The site on this target, a protease inhibitor I42 family protein from Candidatus Methanarcanum hacksteinii, poses a mixed chemical problem. Its strands present hydrophobic side chains and backbone groups among charged residues, beside an acidic amino terminus. A binder has to cover the nonpolar surface while satisfying the polar groups that it shields from water.

The binder is a nanobody (VHH), numbered sequentially along its chain rather than by an antibody scheme, and every substitution is made in it. All structures and binding effects described here are predicted by computation, not measured.

Target sequence: MEDRVKLAVGETKEIILDSNPTTGYSWSIIRSDGLEVIEEFISDDTNGPVCGAGGKQHYRLSAKCPGGYEFMATYHKSWENDAIETFSLKIDVE

Starting nanobody: QVQLVESGGGLVQPGRSLRLSCAASGYTGTFRYLAWYRQAPGKQRELVASIIRGIAKIYADSVKGRFTISRDNGKNTVYLQMNSLKPEDTAVYYCNVDYDDYWGQGTQVTVSS

Backbone model:
Amino acid sequence: MEDRVKLAVGETKEIILDSNPTTGYSWSIIRSDGLEVIEEFISDDTNGPVCGAGGKQHYRLSAKCPGGYEFMATYHKSWENDAIETFSLKIDVE
Amino acid sequence: QVQLVESGGGLVQPGRSLRLSCAASGYTGTFRYLAWYRQAPGKQRELVASIIRGIAKIYADSVKGRFTISRDNGKNTVYLQMNSLKPEDTAVYYCNVDYDDYWGQGTQVTVSS
Repeated sequence: MEDRVKLAVGETKEIILDSNPTTGYSWSIIRSDGLEVIEEFISDDTNGPVCGAGGKQHYRLSAKCPGGYEFMATYHKSWENDAIETFSLKIDVE
Repeated sequence: QVQLVESGGGLVQPGRSLRLSCAASGYTGTFRYLAWYRQAPGKQRELVASIIRGIAKIYADSVKGRFTISRDNGKNTVYLQMNSLKPEDTAVYYCNVDYDDYWGQGTQVTVSS
């Protein structure tokens, strides 16, 4: 059973993913065809971003047209292609 | 038999806070999907907040920065912390586990002067 969320046309939905900062791992989008995506990493440290600091990866998703879409991201070190975590979500826009 | 029981609803003044709880008795899974939905009179039920696979949180735009979804790993309990409540948050709030599999009966939240 795949994970899913519903959206109205033009509605923005924000997905917030934990990021473990001490190891250099980060989220990368590998599928978002047809979706408008704004991404932002927000550090847990309120004194500003710190490389490797704990934080949240934000993805703001929307679509202009009704339909079925998929969002997929992988959690990996920037120098490796092998992911230690994958997040996949079906987006039903109506 | 899985049963979801919501609690924590009530009547509060604008600007105040409430914490909703959802106890999942008889549930033996891993909470693949946890969510709070709400339905105001004459409106369609809408997603308020969700946790997907324990790693992704989604909030409706209207509650961002004010509401927080969380879970108690040891007690099969889901929470919704609602801060800075507004009259437009008035609705019946429903707990939902594993997508369409399990729904609670709902708890009324009323925000009024």

## Candidate 1: A56I and K57F

In CDR2, Ala56 rests against target Phe87, and Lys57 forms a backbone-to-backbone hydrogen bond with target Ile16. Replacing both with larger hydrophobic residues is expected to hurt binding. No reliable complex emerges. Crowding near the paired backbones is plausible, but neither substitution can be singled out.

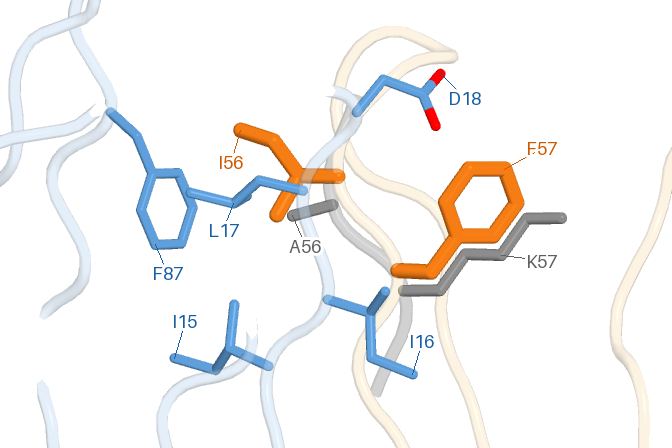
A56I and K57F near target Ile16, Leu17 and Phe87, with old side chains gray, new ones orange and target residues blue. Only one of the repeated predictions is pictured each time, with dashes for its possible hydrogen bonds; the text follows the consensus of the predictions, so the two can differ.

## Candidate 2: R32K

Arg32 in CDR1 forms a salt bridge with target Asp3 and a hydrogen bond to the backbone of target Met1. Lysine is expected to hurt, and leaves the binder's placement uncertain. Since the charge is conserved, the shape and hydrogen-bonding geometry of this side chain probably matter more than charge alone.

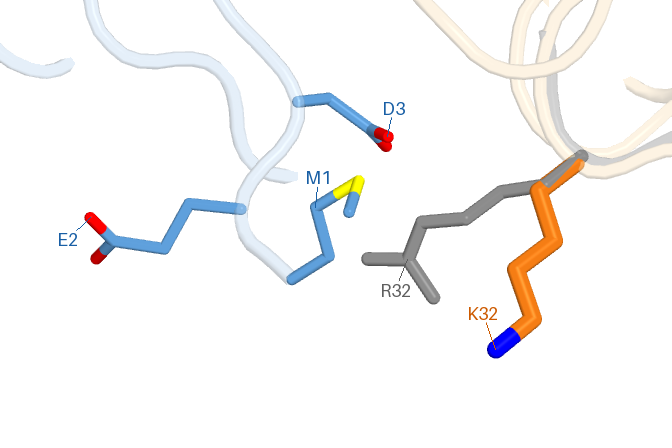
R32K beside target Met1, Glu2 and Asp3.

## Candidate 3: K57R and Y99G

K57R alters the residue paired with target Ile16. Y99G removes a CDR3 side chain at a position that lies against target Met1 and Asp3 and hydrogen-bonds to Asp3 and the Arg4 backbone. The pair is expected to hurt, and yields no dependable binding geometry. Losing the tyrosine ring may be responsible, though the two effects are not separated.

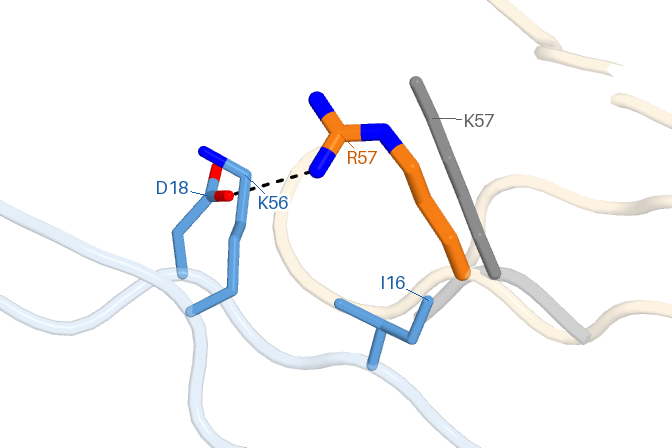
K57R with target Ile16, Asp18 and Lys56.

## Candidate 4: R53T

Arg53 in CDR2 lies against target Asp3 and forms a salt bridge with it. Threonine here is expected to hurt, so the starting sequence remains the best design so far. The complex is poorly defined; a short side chain may lack arginine's reach toward the target's polar groups.

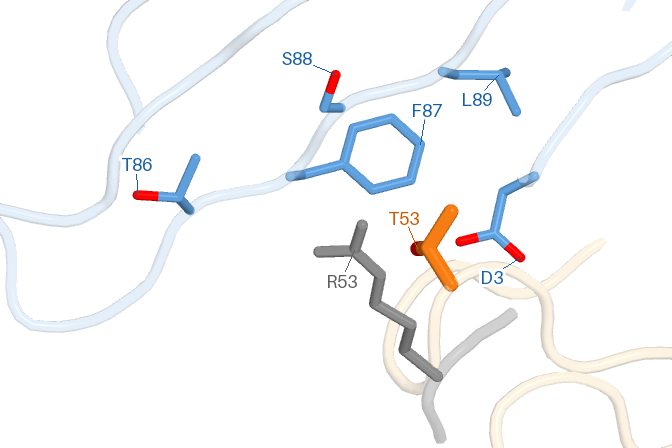
R53T near target Asp3, Thr86 and Phe87.

## Candidate 5: R32H and Y59V

R32H replaces the arginine bonded to target Met1 and Asp3, while Y59V replaces a CDR2 tyrosine that touches target Ile16. Together they are expected to help greatly, and both are carried forward in the best design so far.

His32 packs against target Met1 and Asp3 and hydrogen-bonds to Asp3. Val59 makes a backbone-to-backbone hydrogen bond with target Glu14. Elsewhere, framework Leu47 meets target Lys13, and Ile58 trades target Ile15 for Leu89. Arg53 gains a hydrogen bond to the target Thr86 backbone and stops packing against Asp3, while keeping the salt bridge. These shifts suggest that the binder settles differently, with more backbone pairing along the target strand, but the credit cannot be divided between the substitutions.

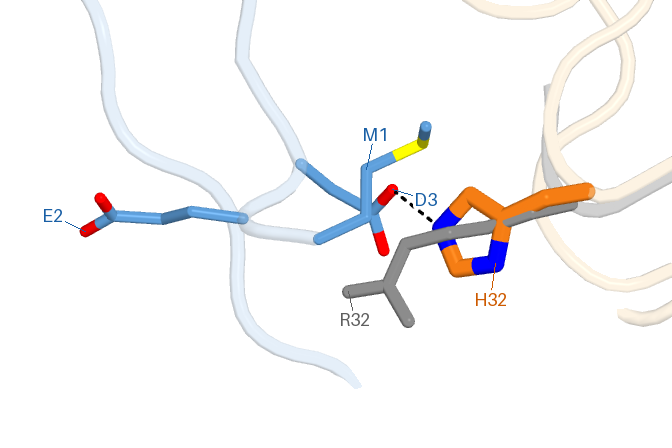
R32H beside target Met1, Glu2 and Asp3.

## Candidate 6: I52H and I58R

Both isoleucines are in CDR2: Ile52 touches target Asp3 and Phe87, and Ile58 touches target Val5, Lys13 and Leu89. Substituting the two is expected to hurt severely. No credible arrangement is found, perhaps because polar groups now face largely hydrophobic surface and arginine brings positive charge toward target Lys13.

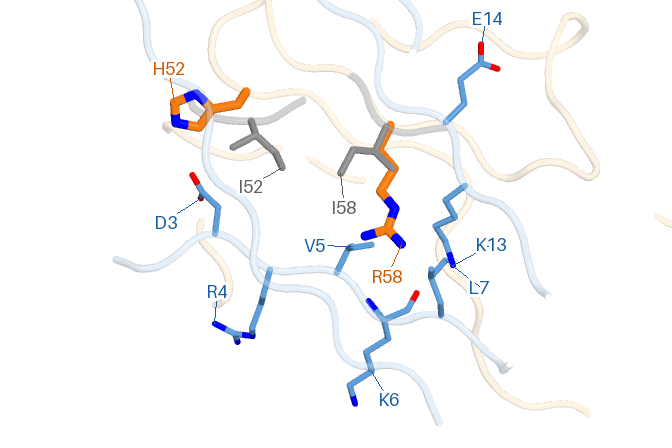
I52H and I58R overlaid on the earlier design's pose, with target Asp3, Val5 and Lys13.

## Candidate 7: R53K and Y99I

Arg53 links target Asp3 and the Thr86 backbone, while Tyr99 now packs against target Met1, Asp3 and Arg4 and retains its hydrogen bonds. With lysine and isoleucine in their places, the candidate is expected to hurt binding substantially. Its contacts cannot be assigned. Lysine offers fewer hydrogen-bonding directions and isoleucine has neither ring nor hydroxyl, so either could contribute.

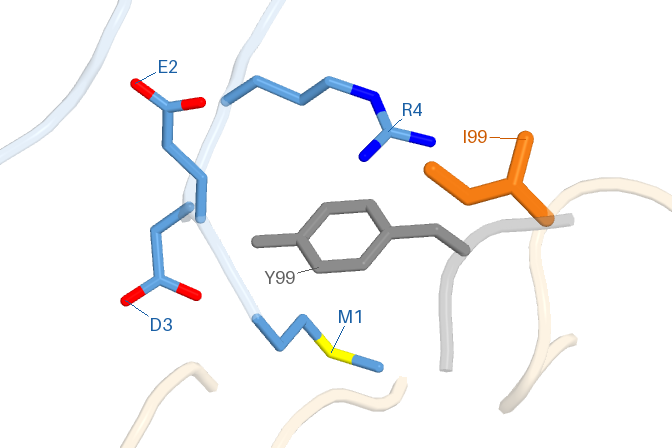
Y99I superimposed on the earlier design's pose, beside target Met1, Asp3 and Arg4.

## Candidate 8: R53S and V59S

Serines replace Arg53, the partner of target Asp3 and Thr86, and Val59, whose backbone pairs with target Glu14. This combination is expected to hurt considerably, and its docking is unresolved. Serine may be too short at position 53, and it favors strand geometry less than valine does at position 59.

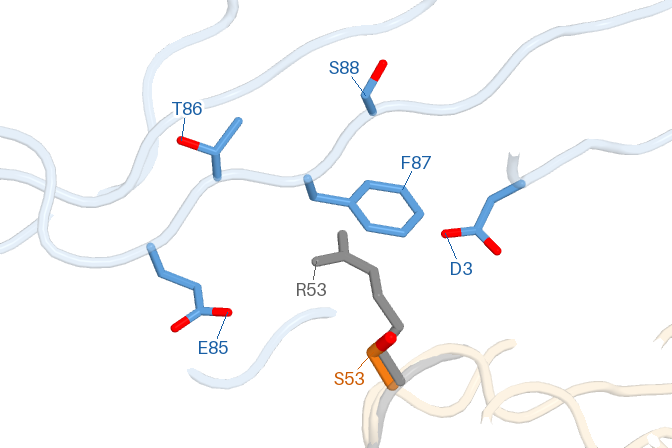
R53S placed on the earlier design's pose, near target Asp3, Thr86 and Phe87.

## Candidate 9: I55V

Ile55 in CDR2 sits against target Glu85 and Phe87. Valine, just one carbon smaller, is expected to hurt markedly. Without a trustworthy complex the cause is uncertain, but the position may need enough nonpolar bulk to reach the target surface.

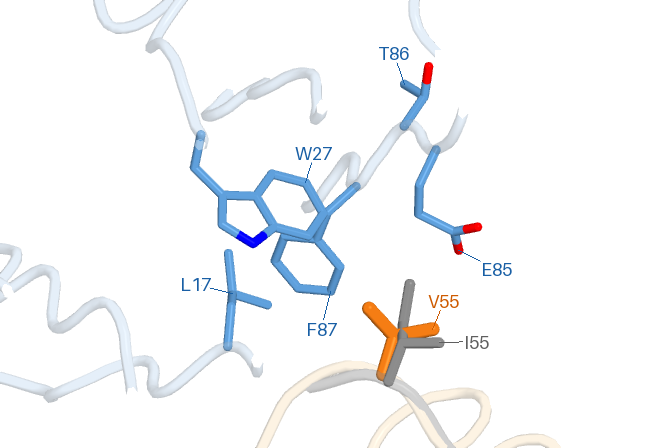
I55V with target Leu17, Trp27, Glu85 and Phe87.

## Candidate 10: R53E and A56L

R53E reverses the charge that pairs with target Asp3, and A56L enlarges the residue touching target Phe87. The substitutions are expected to hurt badly, and no convincing interface forms. Repulsion from Asp3 and crowding at Phe87 are both possible causes.

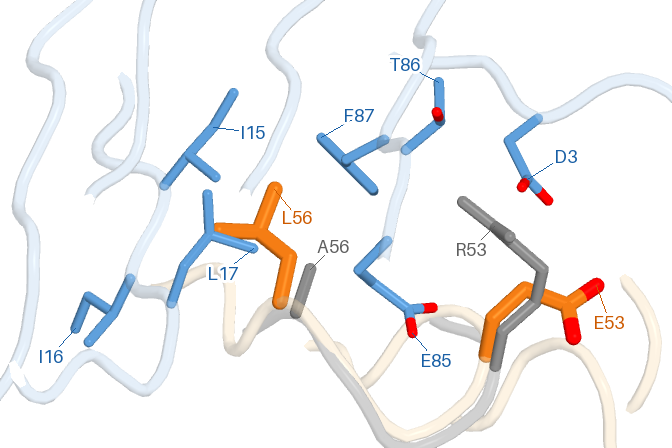
R53E and A56L overlaid on the earlier design's pose, with target Asp3, Thr86 and Phe87.

## Candidate 11: I58M

Ile58 nestles among target Val5, Lys13 and Leu89. Exchanging it for methionine is expected to hurt. Met58 keeps all those neighbors and adds target Ile15, so the contacts do not explain the decline. One possibility is that a flexible chain supports the strand less well than a rigid, β-branched one.

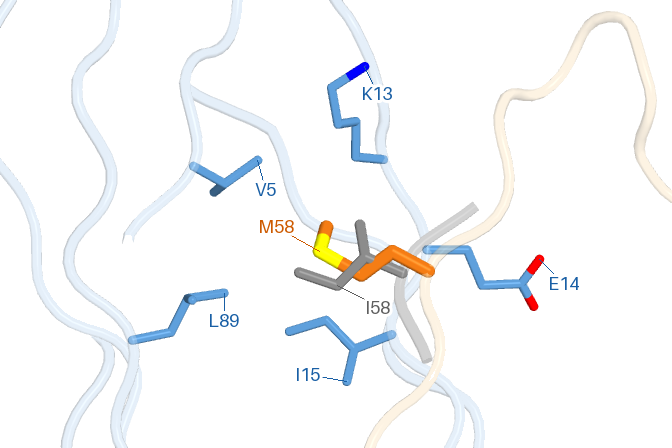
I58M among target Val5, Lys13, Ile15 and Leu89.

## Candidate 12: A56I

Here Ala56, which contacts target Phe87, becomes isoleucine with no accompanying substitution. The change is expected to hurt strongly, and the binder finds no well-defined position. Together with candidates 1 and 10, this suggests little room for a larger side chain.

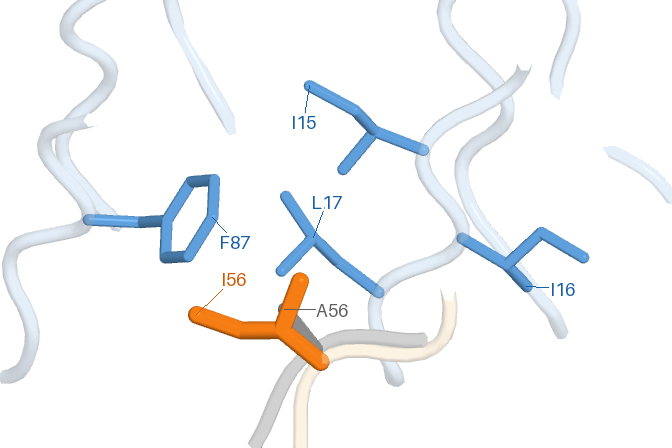
A56I superimposed on the earlier design's pose, near target Ile15, Leu17 and Phe87.

## Candidate 13: I52R and I55R

Ile52 and Ile55 both touch target Phe87, and also contact target Asp3 and Glu85, respectively. Two arginines in their place are expected to hurt severely. The complex cannot be modelled with confidence. Any attraction to the acidic residues may be outweighed by the loss of hydrophobic cover over Phe87.

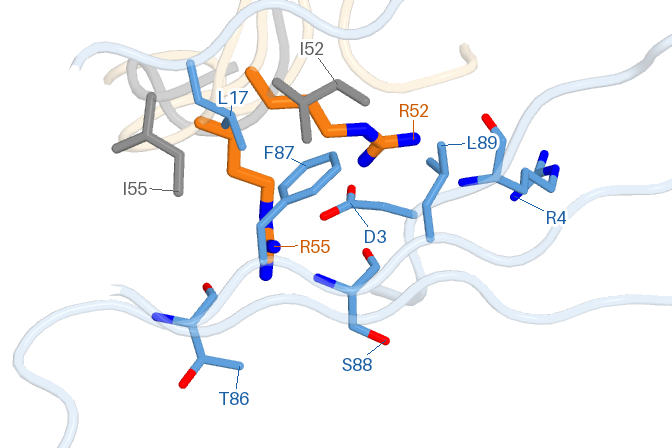
I52R and I55R laid onto the earlier design's pose, with target Asp3, Leu17 and Phe87.

## Candidate 14: K57R and D100T

Lys57 pairs through its backbone with target Ile16, and Asp100 in CDR3 forms a salt bridge with target Arg4. Changing them to arginine and threonine is expected to hurt a great deal. No reliable contacts can be read. Threonine cannot form the salt bridge, but K57R also appears in candidate 3 and may share the blame.

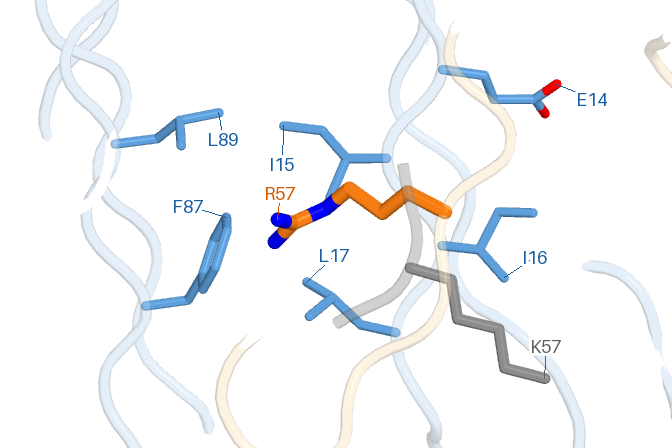
K57R overlaid on the earlier design's pose, beside target Glu14, Ile15 and Ile16.

## Candidate 15: Y99V

Tyr99 covers target Met1, Asp3 and Arg4, hydrogen-bonding to the last two. On its own, the substitution to valine is expected to hurt substantially, and the binding mode becomes uncertain. In line with the candidates carrying glycine or isoleucine here, the target's amino terminus appears to favor a long aromatic side chain with a polar tip.

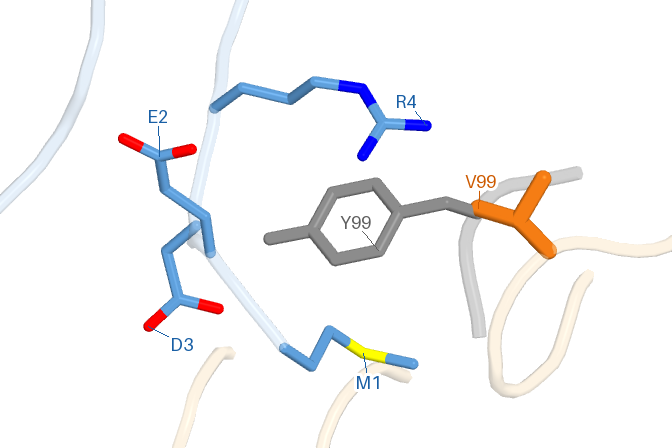
Y99V placed on the earlier design's pose, with target Met1, Asp3 and Arg4.

## Candidate 16: I55W

Tryptophan replaces the isoleucine lying against target Glu85 and Phe87. This substitution is expected to help, and it joins R32H and Y59V in the best design so far.

Trp55 retains both contacts and extends to target Leu17 and Trp27. Its broad ring probably covers a hydrophobic patch that isoleucine only partly reaches, which also fits the result with the smaller valine. Arg53 loses its salt bridge to target Asp3, so that ion pair appears dispensable in this setting.

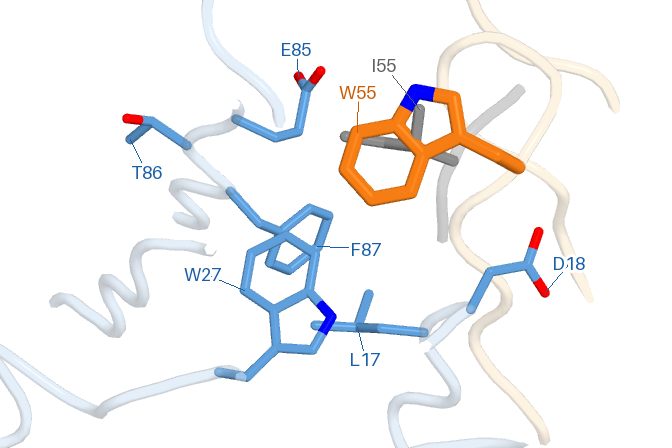
I55W with target Leu17, Trp27, Glu85 and Phe87.

## Candidate 17: I52P and W55R

I52P alters the residue touching target Asp3 and Phe87, and W55R replaces the ring lying against target Leu17, Trp27, Glu85 and Phe87. The pair is expected to hurt greatly, and gives no credible complex. Proline may distort CDR2, while arginine would put a charge on the hydrophobic patch.

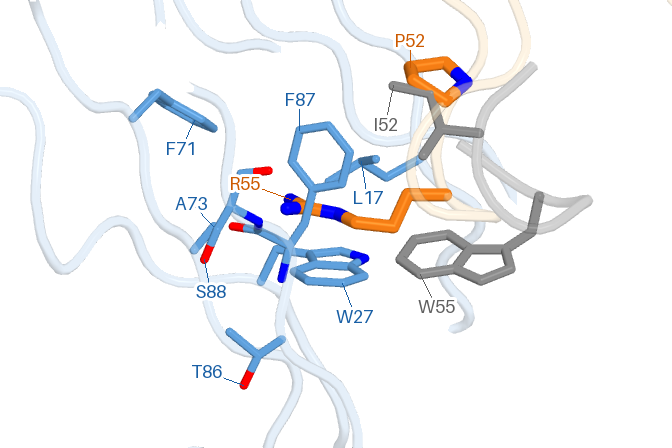
I52P and W55R superimposed on the earlier design's pose, near target Leu17, Trp27 and Phe87.

## The resulting design

Candidate 16, carrying R32H, I55W and Y59V, is the best overall. It is predicted to bind far better than the starting nanobody, although its modelled interface is only moderately confident.

Final nanobody: QVQLVESGGGLVQPGRSLRLSCAASGYTGTFHYLAWYRQAPGKQRELVASIIRGWAKIVADSVKGRFTISRDNGKNTVYLQMNSLKPEDTAVYYCNVDYDDYWGQGTQVTVSS

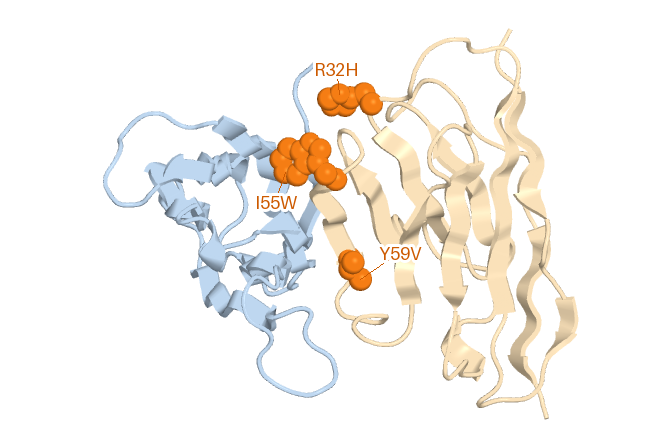
The whole final complex, with the target pale blue, the binder pale orange and the side chains that differ from the start as orange spheres.

## What the predictions favor

CDR2 carries much of the interface. The predictions favor a large aromatic residue at binder position 55, over target Leu17, Trp27 and Phe87, with a small alanine at 56 and a branched, hydrophobic isoleucine at 58. Ile52 completes the cover of target Phe87, although it is never varied alone. Binder Lys57 and Val59 pair their backbones with target Ile16 and Glu14, and Arg53 reaches the target Thr86 backbone.

At the target's amino terminus, the predictions favor rings that both pack and hydrogen-bond: binder Tyr99, and His32, whose benefit is seen only together with Val59. Salt bridges border the interface, joining binder Asp100, Asp61 and Lys64 to target Arg4, Arg60 and Glu14, respectively, though none is tested in isolation.

The predictions disfavor shrinking binder position 55, enlarging 56, shortening 53 and removing the ring at 99. Candidates with polar or charged residues at 52, 55 or 58 also fare poorly, though always as double substitutions. Even the conservative R32K and I58M are expected to hurt, which suggests that this site needs the right shape as well as the right charge or hydrophobicity.